Scientist: The target is the C-terminal domain of the bacterial translation elongation factor EF-Tu.
Target sequence: MFSFTDNLDIVDNKPIVVLAKIAMAPTDKGGRIGPFTKGLRPNHNFGSEEDRIFYIGQIEVPESEWVYPGETRELSITFLNARGLAEMLTPGRTWRIQEGPKLIGTGTVIAIE
Starting antibody, heavy and light variable chains, each numbered sequentially: VH: QVQLQESGPGLVAPSQSLSITCTVSGFSLTTFDVNWVRQPPGKGLEWLGMIDYLGNTKYNSALKSRLSISKDNSKSQVFLKMNSLHTDDTARYYCARYEFLKGFYWGQGTTLTVSS VL: DIVLTQSPASLSASVGETVTITCRASGNVFNLLAWYQQKQGKSPQLLVYYADNLADGVPSRFSGSGSGTQYSLKINSLQPEDFGSYYCQHLLIYPTTFGGGTKLEIK

In silico complex, binder last:
Amino acid sequence: MFSFTDNLDIVDNKPIVVLAKIAMAPTDKGGRIGPFTKGLRPNHNFGSEEDRIFYIGQIEVPESEWVYPGETRELSITFLNARGLAEMLTPGRTWRIQEGPKLIGTGTVIAIE
Amino acid sequence: QVQLQESGPGLVAPSQSLSITCTVSGFSLTTFDVNWVRQPPGKGLEWLGMIDYLGNTKYNSALKSRLSISKDNSKSQVFLKMNSLHTDDTARYYCARYEFLKGFYWGQGTTLTVSS
Amino acid sequence: DIVLTQSPASLSASVGETVTITCRASGNVFNLLAWYQQKQGKSPQLLVYYADNLADGVPSRFSGSGSGTQYSLKINSLQPEDFGSYYCQHLLIYPTTFGGGTKLEIK
Repeated sequence: MFSFTDNLDIVDNKPIVVLAKIAMAPTDKGGRIGPFTKGLRPNHNFGSEEDRIFYIGQIEVPESEWVYPGETRELSITFLNARGLAEMLTPGRTWRIQEGPKLIGTGTVIAIE
Repeated sequence: QVQLQESGPGLVAPSQSLSITCTVSGFSLTTFDVNWVRQPPGKGLEWLGMIDYLGNTKYNSALKSRLSISKDNSKSQVFLKMNSLHTDDTARYYCARYEFLKGFYWGQGTTLTVSS
Repeated sequence: DIVLTQSPASLSASVGETVTITCRASGNVFNLLAWYQQKQGKSPQLLVYYADNLADGVPSRFSGSGSGTQYSLKINSLQPEDFGSYYCQHLLIYPTTFGGGTKLEIK
């Protein structure tokens, strides 16, 4: 379920799916304690640490696979199509992946699907 | 396969407390949120509250003073506690997993009767 | 809080008929709206999500539509197994809320 800090100005009922390079921060550098699998919906910050611009998206991990802290994977992200997001989702665009204030990784757009 | 199974006391006296356990399998509580919903006999669905994958909780404001939701990730269990029961709390109680963009996947529910 | 007003509260129909159930939201829910079927004595089962997508295994005679504050569930060519209660739910923000339900009975 969504928070008041997420961009909820949805402009299309079709989600945006991107293929992205997802680089998870190591645990000893502030990342998650443990791995994750299907269903994770962290904060996707396309702004800065100070001027956060959060969009809602699920990181798509195949069933029975796990993504560990410190790992880099190519994964699909399913985003709600909120105002402003489609214009920013261009190949090479990077963003911060957070759990609240905690930086747990970064994403880099590879392709829009 | 995803399963949620509620277990509770069945019958409780007014003014006592309710404790219901939701045991989950097929998914991790460290990744998914779990919600609680109740349904009085012959009536509609009322959301009670939730616990997110990080352990944060939100509650129905009308019931907040009486509700507590907690979990034990290692046991795959989510707990609902409700204090100061009234006969109006008689209902079937469900836990449910939220699935992004979709909705709730529900347990079977467990019936609570509050009666003297 | 977003209130969902579901209508009608009850409906009688015959096998083979087409029925429509409506769900009106007190504010925009941005298509984050689900429909559930509940048969007597059972838990709710997801029928439609994100306003107009059928859940896996749901027959194509069910369809969802709508946007903004107005949403509908349509059931074409009713079958005996379709009788029961139907609920809409918004999934925008906490508290997530449900419509009051529609009881669909055989005529």
Structures and binding outcomes here are all computed; none has been measured. In the first round, four edits go in together: glutamine in place of heavy-chain Phe32, leucine in place of heavy-chain Tyr53, glutamine in place of heavy-chain Glu99 and asparagine in place of light-chain Tyr50. How do they fare?

Colleague: Predicted binding is sharply reduced, so the starting design remains the current lead. There, heavy-chain Phe32 lies against target Lys38 and Gly39. Heavy-chain Tyr53 covers target Leu40 and hydrogen-bonds to target Glu99, while light-chain Tyr50 rests on target Asn13 and Pro15. Heavy-chain Glu99 is only marginally in contact. The model can't place the new side chains with confidence. Losing three aromatic rings at once probably hurts, but the edits can't be separated.

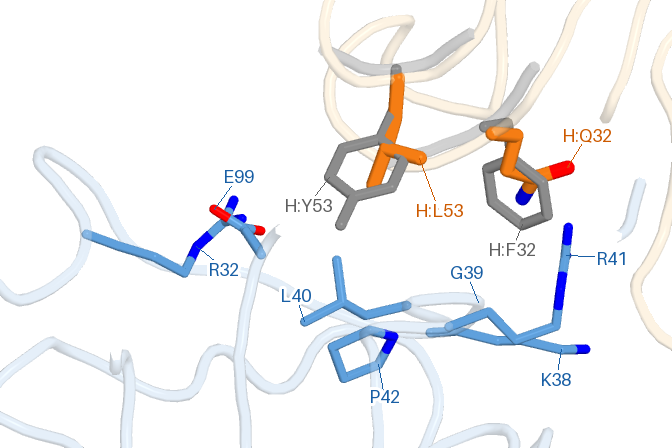
Leucine in place of heavy-chain Tyr53 and glutamine in place of heavy-chain Phe32, with old side chains gray, new ones orange and target residues, including Lys38, Gly39, Leu40 and Glu99, blue. The close-ups each come from a single predicted structure, whose polar contacts are dashed; some don't hold up in repeat predictions, and the text doesn't count them.

Scientist: Next, isoleucine in place of heavy-chain Leu101, in CDR-H3, with tyrosine in place of light-chain Phe30, in CDR-L1.

Colleague: The pair is disfavored by the calculation, and the current lead stays. Leu101 had sat against target Pro15 and Leu80, and Phe30 against target Ile10. Neither replacement gets a reliable position, so the contacts don't say which edit is responsible.

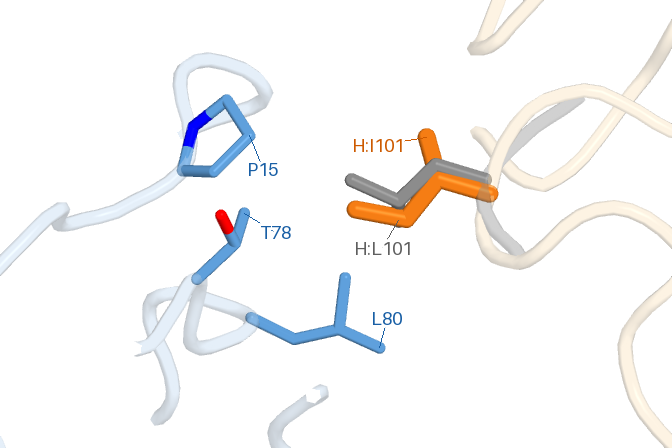
Isoleucine in place of heavy-chain Leu101, near target Pro15, Thr78 and Leu80.

Scientist: What about a single edit in CDR-H1, leucine in place of heavy-chain Asn35?

Colleague: Predicted binding is essentially unchanged, and the edit isn't carried forward. Neither Asn35 nor Leu35 holds a steady contact with the target, which fits a neutral result. Elsewhere, heavy-chain Asp52 gains a contact with target Met1, and light-chain Asn31 a hydrogen bond to target Asn13, without moving the prediction.

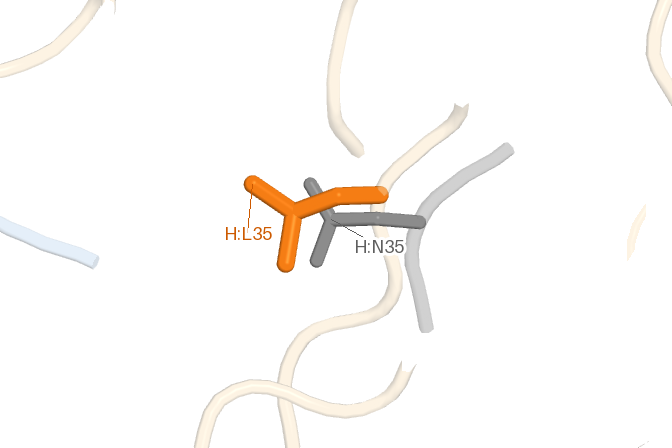
Leucine in place of heavy-chain Asn35, with no target residue close enough to be drawn.

Scientist: The next round pairs arginine in place of heavy-chain Glu99, in CDR-H3, with isoleucine in place of light-chain Leu92, in CDR-L3.

Colleague: Computed binding goes down a long way, and the current lead is kept. Both original residues are peripheral: Glu99 comes near target Lys38, and Leu92 near target Phe2 and Leu8. One likely factor is charge, since arginine puts a positive group where a negative one had faced a lysine. The new poses are uncertain, though, and the isoleucine may contribute.

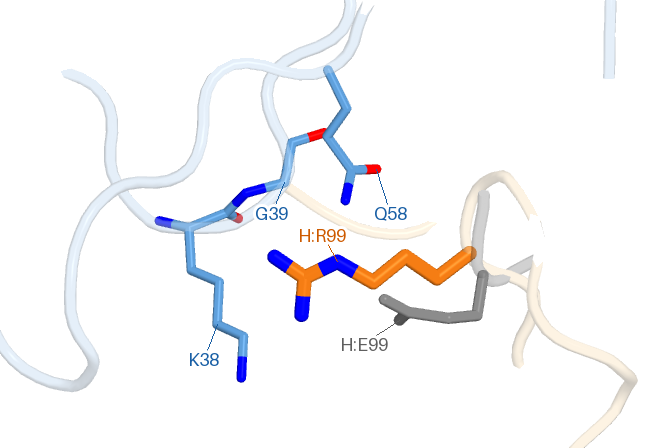
Arginine in place of heavy-chain Glu99, near target Lys38, Gly39 and Gln58.

Scientist: Now four heavy-chain edits: leucine in place of Phe32, lysine in place of Tyr53, asparagine in place of Leu54 and asparagine in place of Phe100.

Colleague: The set is strongly disfavored by the calculation and goes no further. Phe100 has the broadest contact in the current lead, spanning target Arg41, Ile56, Gln58, Thr78 and Leu80. Leu54 lies against target Glu99, and Phe32 and Tyr53 play the parts described earlier. No replacement is placed confidently. Small, polar asparagine is probably a poor substitute for a phenylalanine covering that much surface, but the round doesn't isolate it.

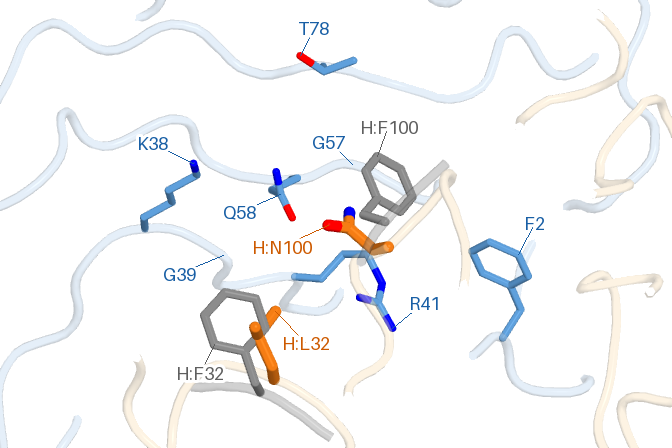
Asparagine in place of heavy-chain Phe100 and leucine in place of heavy-chain Phe32, laid onto the earlier pose, near target Lys38, Arg41, Gln58 and Thr78.

Scientist: On the light chain, what does arginine in place of Asp52, in CDR-L2, do?

Colleague: Predicted binding is reduced, so the current lead keeps its aspartate. Both side chains only graze target Asn13, so the local contacts don't explain the drop. Across the interface, heavy-chain Tyr53 touches target Arg41 but loses its hydrogen bond to target Glu99. That loss is consistent with the result, though how the edit causes it is unclear.

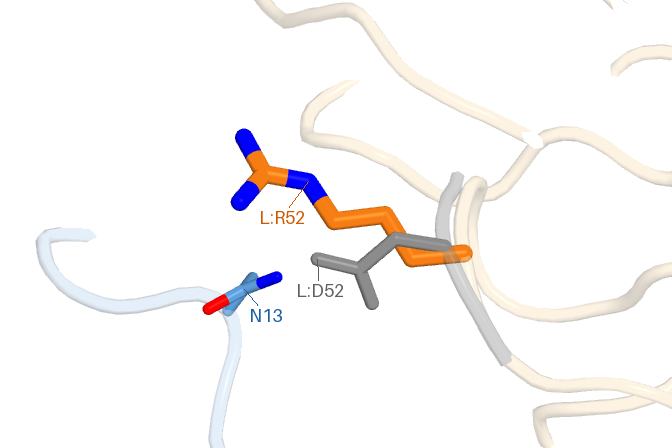
Arginine in place of light-chain Asp52, near target Asn13.

Scientist: Next come phenylalanine in place of heavy-chain Tyr98, in CDR-H3, and threonine in place of light-chain Ile93, in CDR-L3.

Colleague: Predicted binding is improved, and the pair becomes the current lead. Tyr98 had rested on target Arg41; Phe98 rests on target Met1 instead. Residue 93 stays marginal, moving from the edge of target Phe2 to that of Met1 and Leu8. Light-chain Asn31 gains a hydrogen bond to target Asn13, while heavy-chain Leu101 loses target Pro15 and Leu80. A less polar ring plausibly suits a methionine, but the two edits aren't separated.

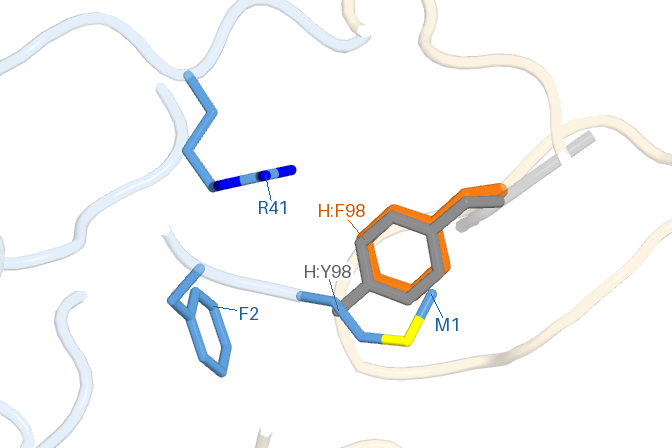
Phenylalanine in place of heavy-chain Tyr98, near target Met1, Phe2 and Arg41.

Scientist: On that new lead, tyrosine in place of light-chain Phe30 is tried alone.

Colleague: It is disfavored by the calculation, and phenylalanine stays. Both rings rest on target Ile10, so the listed contacts don't account for the drop. The added hydroxyl may simply be unwelcome beside a greasy isoleucine here.

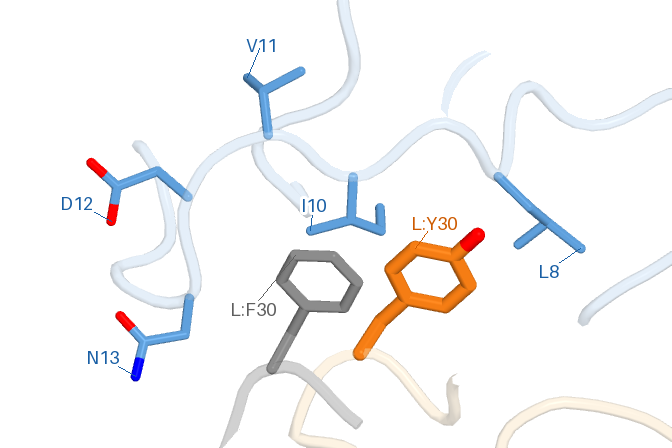
Tyrosine in place of light-chain Phe30, near target Leu8, Ile10, Val11 and Asn13.

Scientist: Then histidine in place of heavy-chain Tyr53, together with glycine in place of light-chain Asn31?

Colleague: Computed binding falls steeply, and neither edit is kept. Tyr53 still bridges target Leu40 and Glu99 in the current lead, and Asn31 both touches and hydrogen-bonds to target Asn13. Glycine has no side chain to do that job, which probably costs something. Neither new residue is confidently posed, so the share due to histidine is unknown.

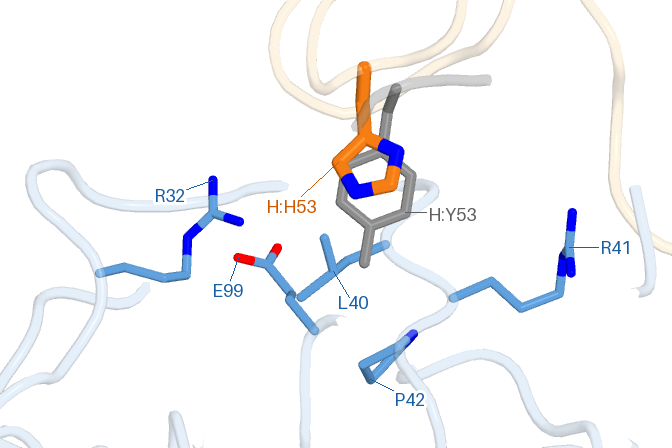
Histidine in place of heavy-chain Tyr53, near target Leu40, Arg41 and Glu99.

Scientist: The next round has four edits: leucine in place of heavy-chain Thr31, asparagine in place of heavy-chain Phe100, leucine in place of light-chain Tyr50 and methionine in place of light-chain Leu91.

Colleague: Predicted binding is much reduced, and the current lead stands. Phe100 now reaches target Phe2 as well as its earlier partners. Tyr50 hydrogen-bonds to the backbone of target Asn13 and covers Pro15; Thr31 touches target Gly39 and Leu40; Leu91 is marginal. The replacements have no dependable poses. Leucine can't make Tyr50's side-chain hydrogen bond, and asparagine again replaces a large ring, but blame can't be divided.

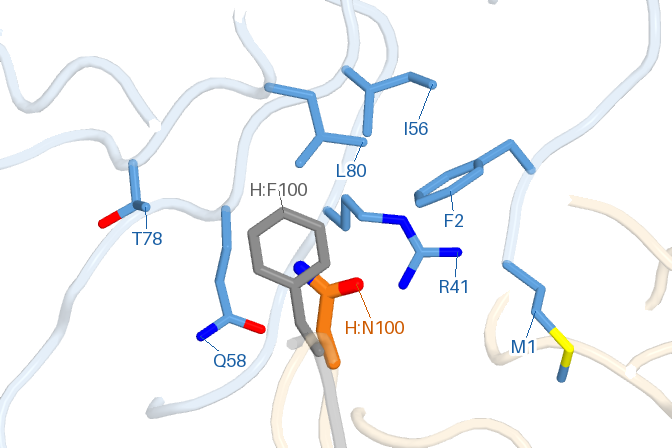
Asparagine in place of heavy-chain Phe100, laid onto the earlier pose, near target Phe2, Arg41, Ile56, Gln58, Thr78 and Leu80.

Scientist: And isoleucine in place of heavy-chain Thr31, by itself?

Colleague: Predicted binding is improved by a large margin, making this the current lead. Thr31 touches target Gly39 and Leu40; Ile31 keeps both and adds Phe36 and Thr37. A larger, greasier side chain likely fills this patch better, even though heavy-chain Phe32 loses its contact with target Lys38.

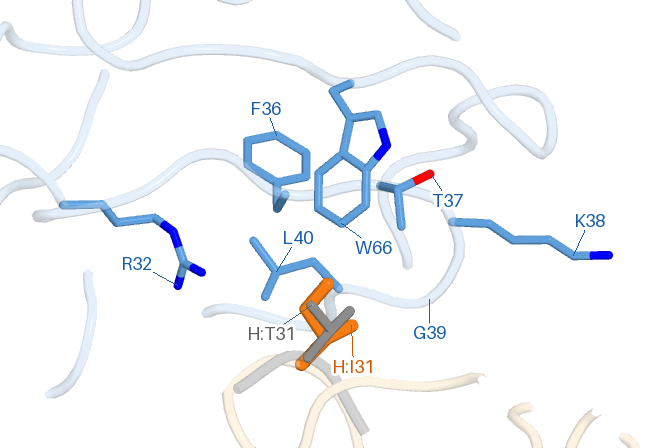
Isoleucine in place of heavy-chain Thr31, near target Phe36, Thr37, Gly39 and Leu40.

Scientist: With Ile31 in place, leucine in place of heavy-chain Asn35 comes up again, alone.

Colleague: Predicted binding is about level, so asparagine remains. Asn35 barely reaches target Met1, and Leu35 has no steady contact. Heavy-chain Phe104 and light-chain Leu91 lose target Met1, and light-chain Phe30 loses target Val11. Those losses would suggest a drop, and the contacts don't explain why none appears.

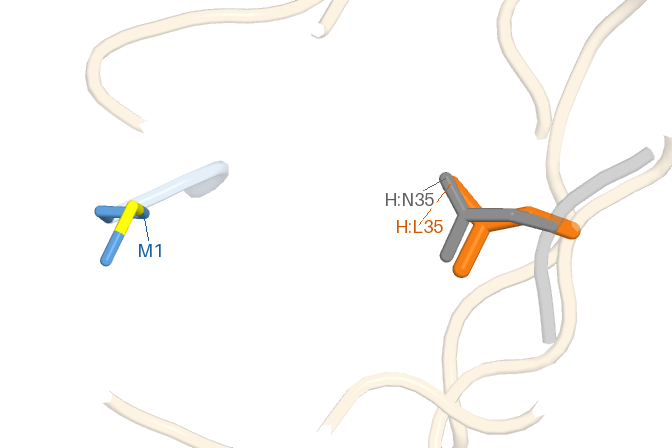
Leucine in place of heavy-chain Asn35, near target Met1.

Scientist: Now two heavy-chain edits: threonine in place of Ile31, and aspartate in place of Phe98.

Colleague: The combination is heavily disfavored by the calculation, and the current lead is untouched. Thr31 keeps target Phe36 and Leu40 but loses Thr37 and Gly39. Asp98 forms a salt bridge with target Arg41, yet gives up Phe98's contact with target Met1. Reverting Ile31 probably accounts for part of the fall, given the gain it brought alone. The new salt bridge evidently doesn't compensate.

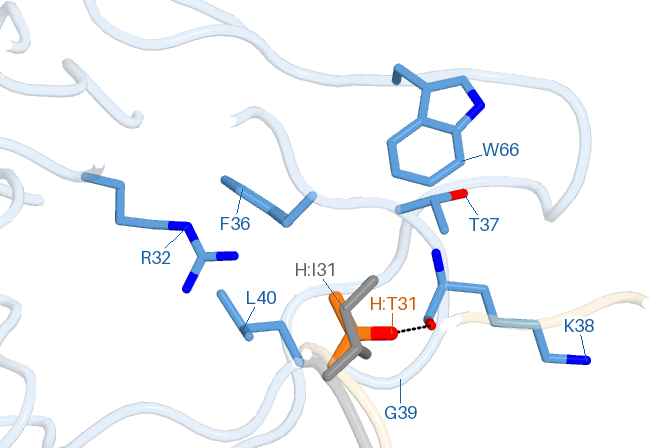
Threonine in place of heavy-chain Ile31, near target Phe36, Thr37, Gly39 and Leu40.

Scientist: What if leucine in place of heavy-chain Asn35 is joined by tyrosine in place of light-chain Phe30?

Colleague: Predicted binding barely changes, and neither edit is carried forward. Tyr30 keeps target Ile10 but loses Val11 and Asn13, and several neighbors lose target Met1. As with Leu35 alone, the lost contacts don't translate into a lower prediction.

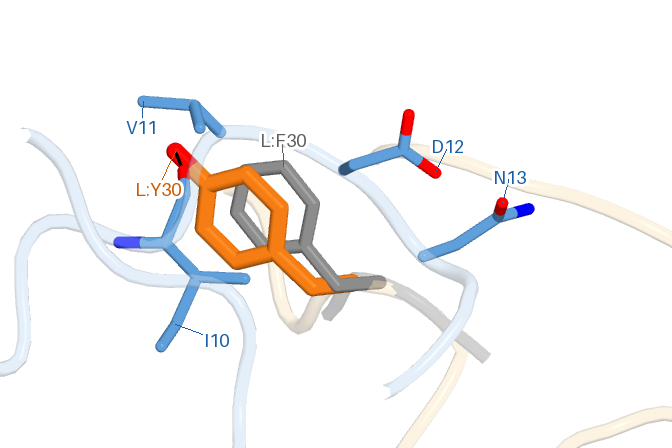
Tyrosine in place of light-chain Phe30, near target Ile10, Val11 and Asn13.

Scientist: The same two edits return with two more: alanine in place of heavy-chain Lys58 and aspartate in place of light-chain Thr96.

Colleague: Computed binding goes up, and all four enter the current lead. Tyr30 now touches target Ile10, Val11 and Asn13, and its side chain hydrogen-bonds to the backbone of Ile10. Leu35 reaches target Met1, joined there by heavy-chain Trp47 and Met50, while Asp33 hydrogen-bonds to Met1's backbone. In exchange, light-chain residues 91, 94 and 96 let go of Met1. Lys58 had only brushed target Phe2 and Phe4. Since the first two edits alone are neutral, the added pair seems to matter, but its two members aren't separated.

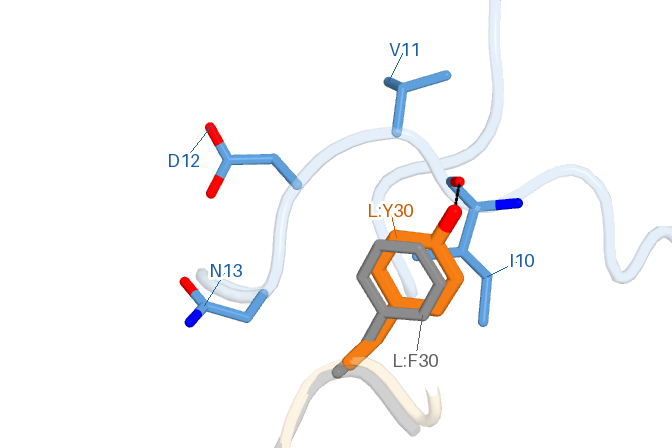
Tyrosine in place of light-chain Phe30, near target Ile10, Val11 and Asn13.

Scientist: So which design ends up on top?

Colleague: This one, predicted to be far better than the start. It carries Ile31, Leu35, Ala58 and Phe98 on the heavy chain, and Tyr30, Thr93 and Asp96 on the light chain.
Best design, heavy and light chains: VH: QVQLQESGPGLVAPSQSLSITCTVSGFSLTIFDVLWVRQPPGKGLEWLGMIDYLGNTAYNSALKSRLSISKDNSKSQVFLKMNSLHTDDTARYYCARFEFLKGFYWGQGTTLTVSS VL: DIVLTQSPASLSASVGETVTITCRASGNVYNLLAWYQQKQGKSPQLLVYYADNLADGVPSRFSGSGSGTQYSLKINSLQPEDFGSYYCQHLLTYPDTFGGGTKLEIK

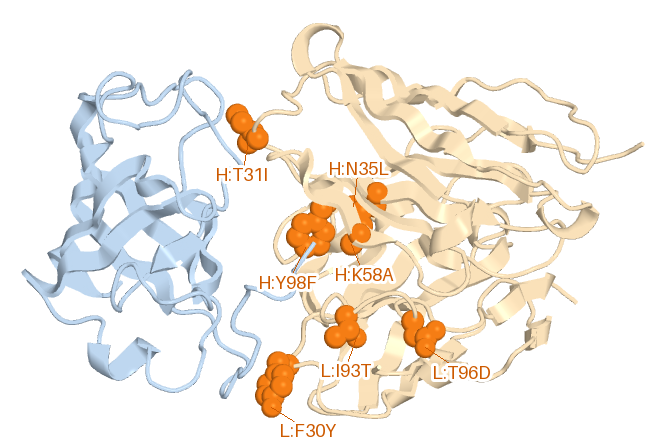
The whole final complex, with the target pale blue, the binder pale orange and the side chains that differ from the start shown as orange spheres.

Scientist: What does this target want from a binder?

Colleague: The predictions favor a greasy, branched side chain at heavy-chain 31, against target Phe36 to Leu40; isoleucine over threonine is the clearest single lesson. They also favor keeping large aromatics at heavy-chain 100, over target Arg41, Ile56 and Leu80, and at heavy-chain 53, beside target Leu40 and Glu99. Every replacement tried at those two sites falls in a badly ranked set, though always with other edits. Heavy-chain Phe32 and light-chain Tyr50 look worth keeping on similar, equally shared evidence.

Around target Met1, phenylalanine at heavy-chain 98 looks suitable and aspartate doubtful, though neither is tested alone. Light-chain Asn31 is a sensible partner for target Asn13. Light-chain 30 depends on context: tyrosine is disfavored alone in an earlier lead, yet belongs to the best design. Leucine at heavy-chain 35 is neutral alone.

What to avoid is small or polar replacements for the central aromatics, and arginine at light-chain 52. Arginine at heavy-chain 99, near target Lys38, also looks risky, though it was tried only with a second edit. Nor is a new salt bridge enough if it costs greasy contact.